Client: The target is the ribosome assembly RNA-binding protein YhbY from Syntrophobacteraceae: MREARNGRSKGPWWQEGVDLSTLAWEPRPSGELTGKQRGYLKSLAHTLDPVVHIGQEGVTAAVVSEIRKQLLHHELIKVKWLGLSGEDGPKKAQARDLARTVGAHFVQLVGHMVVLYRAPDAGALEEGRAPKIPLPSAS

The starting nanobody, numbered sequentially, is: EVQLVESGGGLVQAGGSLRLSCAASGSISSANGVGWYRQAPGKQRVVVASILGNGSIYYSNSVKGRFTISRDNAKNTVYLQMNSLKPEDTAVYYCWLYYSRGNSYWGQGTQVTVSS

This is the structural model for those sequences.
């Protein structure tokens, strides 16, 4: 069983026996975003409002669950993480760890704003559902 | 609920031009993304042109230099001027809006057919 990483804090989800590795959204998105795809997402995200705030208690199970819910609904989201601290390199590493934890691509870190993206799962796409944000082609 | 209605599609000879219009019931000036996607039979819907939240305009490589996206905020309408049309441009063209809370809306599509 994988533990939650990065931003682990004391909270009720540890006490409720919730293991983040057992949430329905375990597999990481396949492949990496190309530079073109990442640039498209950055430009689109520029004026997005944050939909999740990570407060003083850090990355709790409740925060992870909310981020996953928002990713399923919106595909591309902005998370405001005021507690994100340190030099730019360690801050980016923490933001990437958050993305991994919630099963999303890391798109960008600007100040305290983390931009995350997750496409619909392959099964949903095979059912003929269009993504909310079809990305530029990888090739 | 935002509704989008595309128009301006049709049959055209290769080398010809068409102008697509998309009338929106929701404000396009407040959208974080507006654009045009297309879908050929049996293929995935792919981006053609978009005006993005930071003001930049994206064109796919296959249409760059031939297509021009624009919008008229007063008429709440998005346009796609398509010049030098090729048979590979044949597809259903969809208008797309994306808002600040991540809501995405699509039109019903308009068929563009380019004959050789």
């Amino acid at each position: 069983m994988r533990e939650a990483r990065n931003g682990r804090s004391k909270g009720p989800w540890w006490q409720e026996g919730v293991d983040l590795s057992t949430l329905a959204w375990e597999p990481r998105p396949s492949g990496e975003l190309t530079g073109k795809q990442r640039g498209y997402l950055k430009s689109l995200a520029h004026t997005l409002d944050p939909v999740v705030h990570i407060g003083q208690e850090g990355v709790t199970a409740a925060v992870v669950s909310e981020i996953r819910k928002q990713l399923l609904h919106h595909e591309l989201i902005k998370v405001k993480w005021l507690g994100l601290s340190g030099e730019d390199g360690p801050k980016k590493a923490q933001a990437r760890d958050l993305a991994r934890t919630v099963g999303a691509h890391f798109v960008q870190l600007v100040g305290h704003m983390v931009v995350l993206y997750r496409a619909p799962d392959a099964g949903a796409l095979e059912e003929g559902r269009a993504p909310k944000i079809p990305l530029p082609s990888a090739s | 609920e935002v509704q989008l209605v595309e128009s301006g599609g049709g049959l055209v000879q290769a080398g010809g031009s068409l102008r697509l219009s998309c009338a929106a019931s929701g404000s396009i000036s407040s959208a974080n993304g507006v654009g045009w996607y297309r879908q050929a039979p049996g293929k995935q819907r792919v981006v053609v042109a978009s005006i993005l939240g930071n003001g930049s305009i994206y064109y796919s490589n296959s249409v760059k230099g031939r297509f021009t996206i624009s919008r008229d905020n007063a008429k709440n309408t998005v346009y796609l001027q398509m010049n030098s049309l090729k048979p590979e441009d044949t597809a259903v063209y969809y208008c797309w809006l994306y808002y600040s809370r991540g809501n995405s809306y699509w039109g019903q599509g308009t068929q563009v057919t380019v004959s050789s």

Consultant: All structures and binding effects here are computational predictions, not experimental measurements.

Client: What do Tyr98→Leu and Ser104→Ala do in the nanobody's CDR3?

Consultant: Predicted affinity rises, and this becomes the parent. Leu98 gives up tyrosine's hydrogen bonds to the target's His74 and Leu76 backbones, but adds Leu48 to its hydrophobic partners Leu44 and Ile133. Ala104 still rests against target Lys132, without serine's hydrogen bond. New bonds from binder Ser100 to target Asp49, and from binder Trp106 to target Pro131, may compensate.

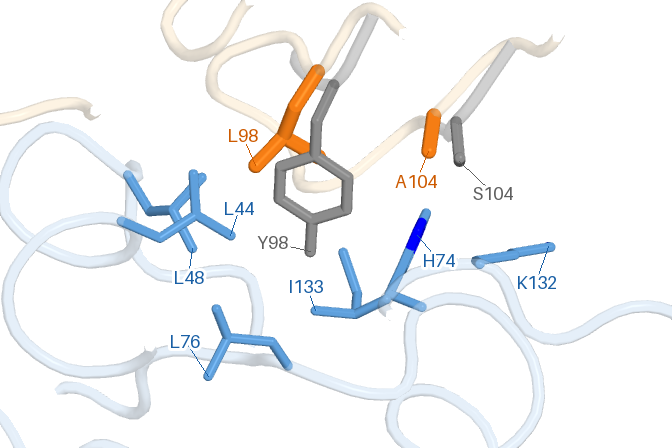
Tyr98→Leu and Ser104→Ala near target Leu44, Leu48, Lys132 and Ile133, with old side chains gray, new ones orange and target residues blue. In every panel, a dashed line is a polar contact in that particular model; only those that persist from model to model count as bonds in the text.

Client: How about Ser50→Val in CDR2 with Gly102→Leu in CDR3?

Consultant: Computed binding goes down. Leu102 reaches target Leu48, Val51 and Ile77, but Val50 lacks the hydroxyl that bonded to target Tyr40. Binder Gly53 also loses its backbone bond to target Ser43. The added packing apparently cannot cover these losses.

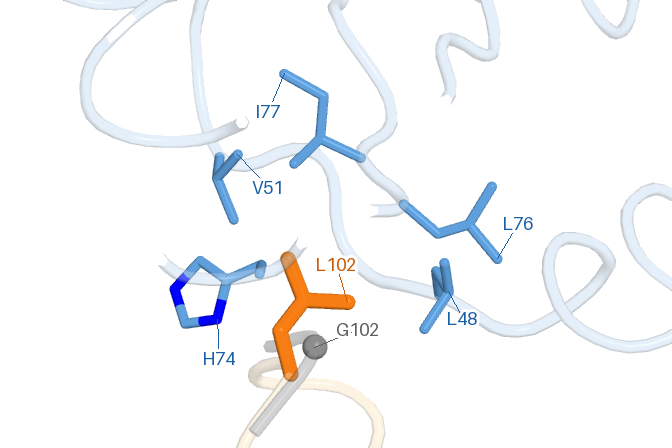
Gly102→Leu beside target Leu48, Val51, His74 and Ile77.

Client: And Asn32→Leu with Gly33→Tyr in CDR1?

Consultant: Predicted affinity falls sharply. Leu32 replaces hydrogen bonds to target Thr47 with packing, while Tyr33 presses on target Leu44, which glycine only grazed. The nanobody shifts, and its Tyr37 and Ser50 lose bonds to target Pro134 and Tyr40, respectively. The extra bulk may prevent proper seating.

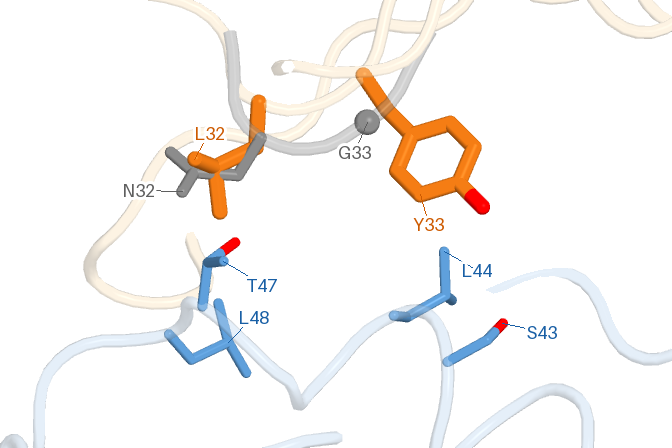
Asn32→Leu and Gly33→Tyr near target Leu44, Thr47 and Leu48.

Client: What happens with Trp96→Leu and Gly102→Tyr in CDR3?

Consultant: Computed binding goes down steeply, and no reliable bound arrangement emerges. In the parent, Trp96 lies against target Leu44 and bonds to the Lys132 backbone, which leucine's side chain cannot do. Tyrosine might also crowd the spot where Gly102 bonds to target His74.

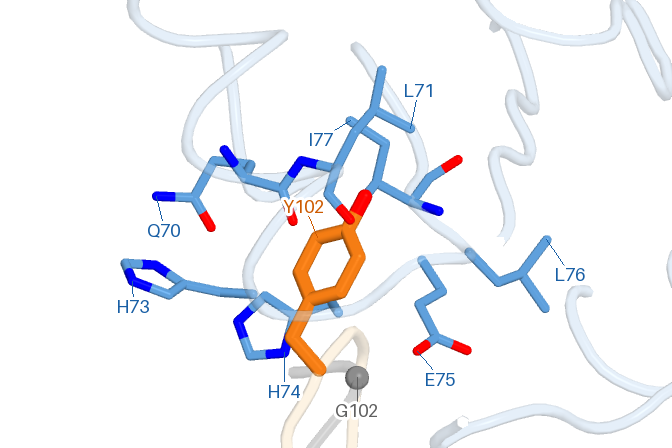
Gly102→Tyr, laid onto the parent's pose, near target His73, His74 and Leu76.

Client: What about Ser56→Asn in CDR2 and Asn103→Gln in CDR3?

Consultant: Predicted affinity holds about steady, so the parent stays. Position 56 still only brushes target Ser43. The longer Gln103 settles against target His74, but binder Leu98 loses contact with target Ile133, possibly an even trade.

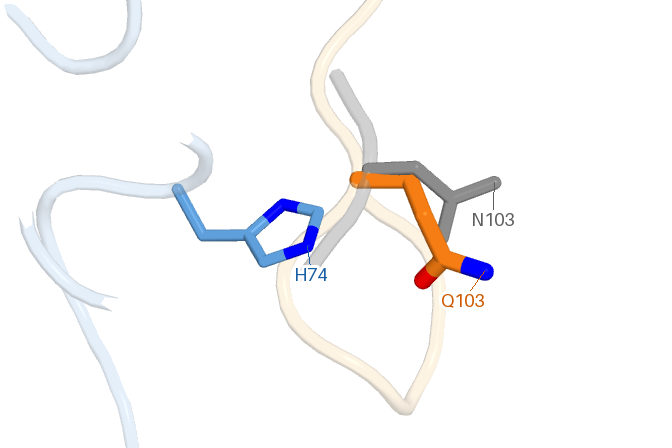
Asn103→Gln beside target His74.

Client: Suppose the mutations are Asn32→Ser in CDR1 and Asn54→Asp in CDR2?

Consultant: Computed binding goes up, and both carry forward. Ser32 keeps a hydrogen bond to target Thr47 but drops the one to its backbone. Asp54 meets target Ser43 and His46 just as asparagine did, now with a negative charge. The contacts don't explain the gain.

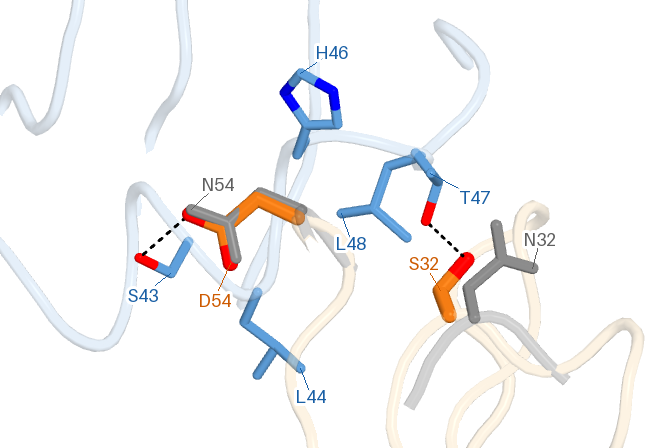
Asn32→Ser and Asn54→Asp near target Ser43, His46 and Thr47.

Client: How do Leu52→Thr in CDR2 and Leu98→Ile in CDR3 fare?

Consultant: Predicted affinity falls. Thr52 keeps leucine's target partners, Tyr40, Ser43 and Leu44, but Ile98 hardly reaches Leu44, Leu48 and Ile133. Binder Ser50 also lets go of target Tyr40. Isoleucine branches closer to the backbone, which may suit this hydrophobic patch poorly.

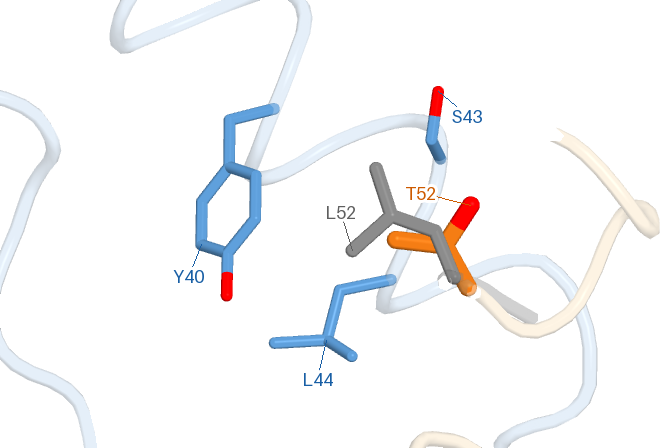
Leu52→Thr beside target Tyr40, Ser43 and Leu44.

Client: And Leu52→His with Leu98→Phe?

Consultant: Computed binding is essentially unchanged, and the parent stands. Phe98 extends its packing to target Leu76, and His52 adds a hydrogen bond to target Ser43. However, binder Gly53 and Asp54 lose their backbone bonds to that serine, perhaps cancelling the gains.

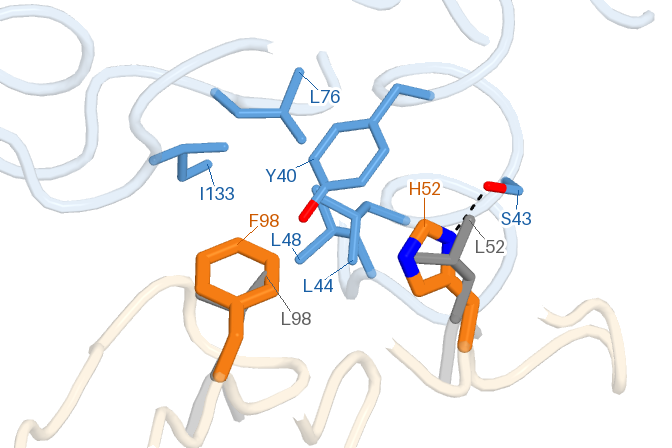
Leu52→His and Leu98→Phe among target Tyr40, Ser43, Leu44, Leu76 and Ile133.

Client: What comes of Tyr58→Ile in CDR2 with Ser100→Arg in CDR3?

Consultant: Down goes computed binding. Arg100 turns serine's side-chain hydrogen bond with target Asp49 into a salt bridge. But where Tyr58 spanned target Lys36, Tyr40 and Pro136, Ile58 reaches only Tyr40. Losing that broad aromatic surface is the likelier cost.

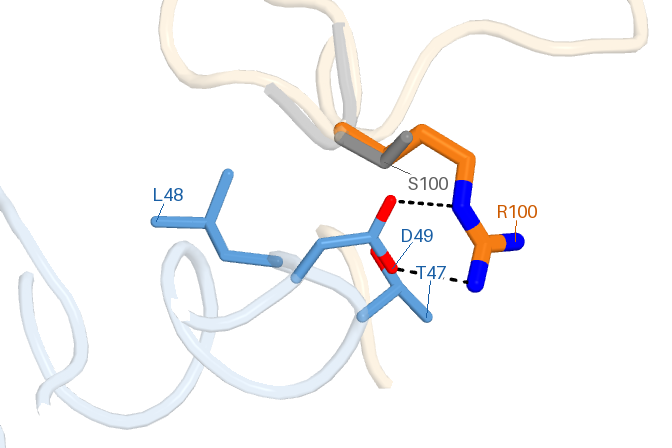
Ser100→Arg near target Thr47, Leu48 and Asp49.

Client: What of Leu52→Ile and Gly102→Ile?

Consultant: Predicted affinity stays about level, so neither is kept. Ile102 gains packing against target Leu48, Val51 and Ile77, preserving the backbone bond to His74. Meanwhile Ile52 loses target Tyr40, and binder Gly53 and Asp54 lose their bonds to target Ser43. One loop may gain what the other surrenders.

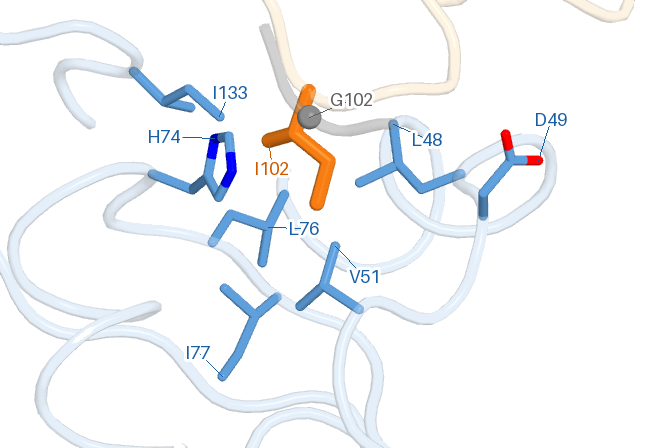
Gly102→Ile beside target Leu48, Val51, His74 and Ile77.

Client: How does a round with Gly33→Leu and Ser56→Arg turn out?

Consultant: There is a large fall in predicted affinity. Arg56 merely skims target His46 instead of Ser43, while Leu33 pushes against target Leu44. As with Tyr33, binder Tyr37 and Ser50 lose bonds to target Pro134 and Tyr40. That repetition suggests position 33 has little room, though neither mutation there appears alone.

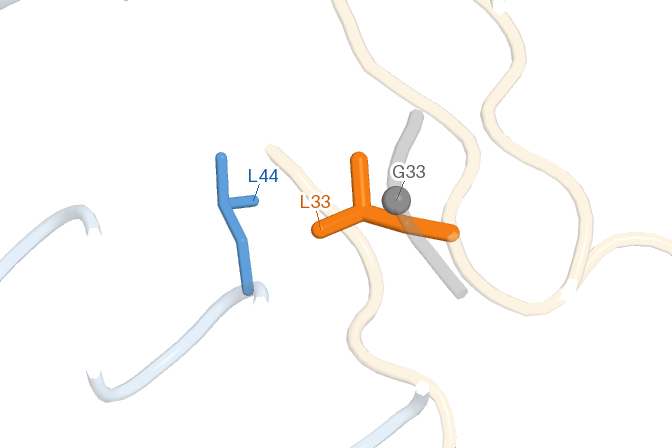
Gly33→Leu beside target Leu44.

Client: And Gly53→Thr in CDR2 with Gly102→Asn?

Consultant: Computed binding goes far down. Asn102 adds a bond to the target's Leu76 backbone. Thr53 leans on target Thr47 and still bonds to Ser43, though no longer backbone to backbone, and binder Asp54 loses its hold on that serine. The CDR2 turn may depend on glycine's flexibility.

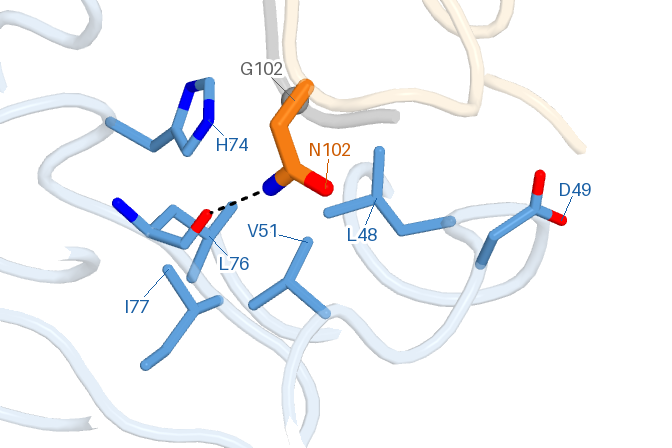
Gly102→Asn near target Leu48, His74 and Leu76.

Client: What about Tyr99→Ser with Ser100→Arg in CDR3?

Consultant: Predicted affinity rises, making this the new parent. Position 99 scarcely meets target Leu48 either way. Arg100 keeps the backbone bond to target Asp49, adds the salt bridge and also bonds to the Thr47 backbone. Unlike in the earlier arginine round, binder Tyr58 is intact. The charge pairing plausibly helps, though Ser99 may contribute too.

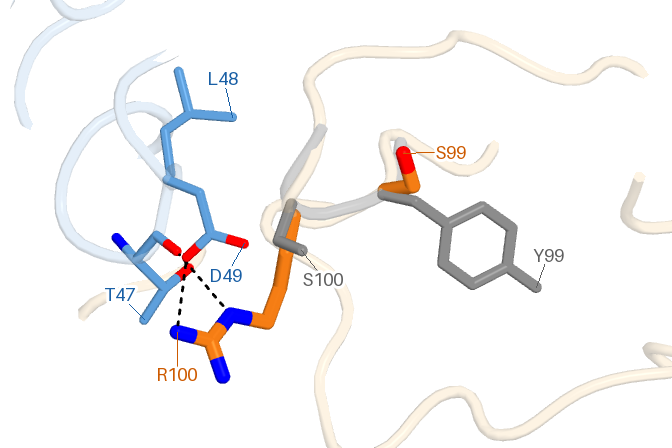
Tyr99→Ser and Ser100→Arg near target Thr47, Leu48 and Asp49.

Client: How do Ser32→Val and Arg100→Lys compare?

Consultant: Computed binding hardly moves, and the parent remains. Lys100 reproduces arginine's contacts, including the salt bridge to target Asp49, so either positive side chain seems to serve. Val32 exchanges the hydrogen bond to target Thr47 for packing on Thr47 and Leu44.

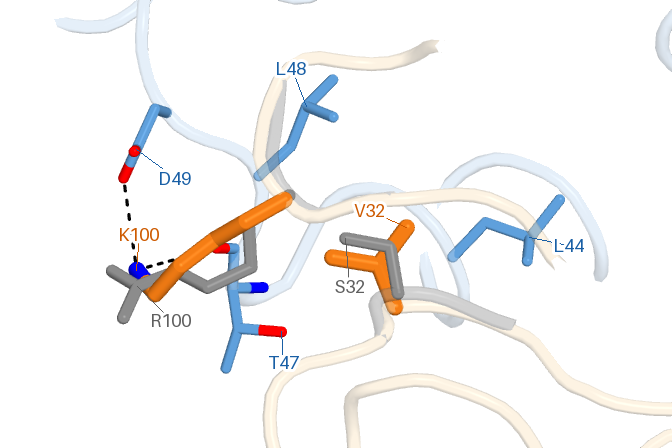
Ser32→Val and Arg100→Lys near target Leu44, Thr47 and Asp49.

Client: And Ser32→Gln with Gly102→Thr?

Consultant: Predicted affinity falls a long way. Gln32 keeps the bond to target Thr47 and packs against it, while Thr102 adds a bond to target His74 and packing on Leu48 and Leu76. These contacts don't account for the drop; strain or poorly satisfied buried polar groups are only guesses.

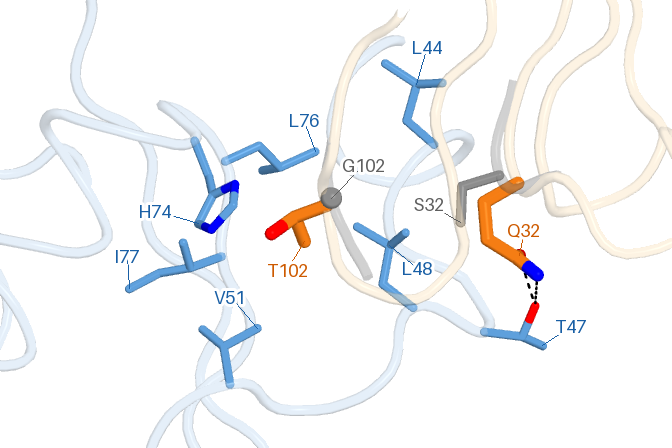
Ser32→Gln and Gly102→Thr near target Thr47, Leu48, His74 and Leu76.

Client: What do Ser32→Ala and Asp54→Asn do?

Consultant: Computed binding is about the same, so neither carries forward. Ala32 keeps target Leu48 but loses the bond to Thr47, which binder Gly53 now engages. Asn54 matches aspartate's contacts. Neither the hydroxyl at 32 nor the charge at 54 appears essential.

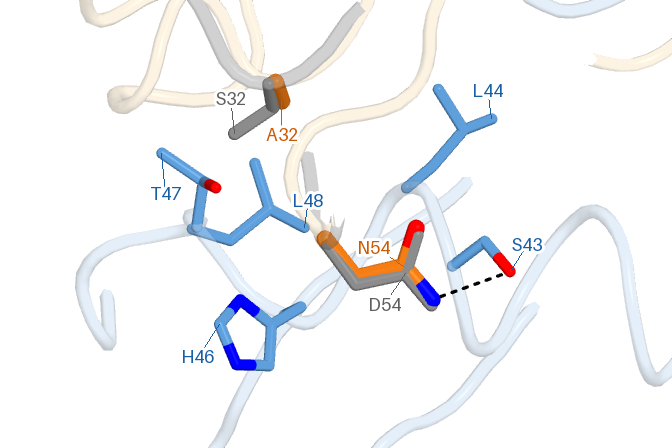
Ser32→Ala and Asp54→Asn near target Ser43, His46, Thr47 and Leu48.

Client: Which design is best overall?

Consultant: The one carrying Asn32→Ser, Asn54→Asp, Tyr98→Leu, Tyr99→Ser, Ser100→Arg and Ser104→Ala. Its predicted affinity is far above the start's, and its interface is modelled with confidence: EVQLVESGGGLVQAGGSLRLSCAASGSISSASGVGWYRQAPGKQRVVVASILGDGSIYYSNSVKGRFTISRDNAKNTVYLQMNSLKPEDTAVYYCWLLSRRGNAYWGQGTQVTVSS

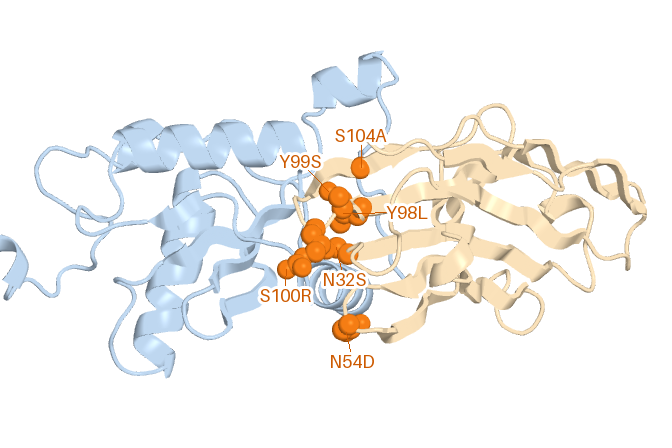
The final complex, with the target pale blue, the binder pale orange and side chains that differ from the start as orange spheres.

Client: So what does this target want from a binder?

Consultant: The predictions favor enclosing target Tyr40 with hydrogen bonds from binder Tyr37 and Ser50 and packing from Val47, Leu52 and an aromatic Tyr58. Binder Gly53 and Asp or Asn at 54 hold target Ser43, while Tyr37 and Trp106 cover target Pro134.

In CDR3, they favor Trp96 and Leu98, or possibly Phe98, against target Leu44 and Ile133, with Arg or Lys at 100 facing target Asp49. Binder position 32 does best with compact side chains such as Ser, Ala or Val, and glycine is the safest choice at 33 and 102, although Ile102 is tolerated in one pairing.

Since all mutations come in pairs, individual effects remain inferences. The predictions argue against bulk at binder positions 32 and 33, Ile at 58 or 98, replacing Gly53 or Trp96, and adding contacts at the expense of the hydrogen bonds to target Tyr40 and Ser43.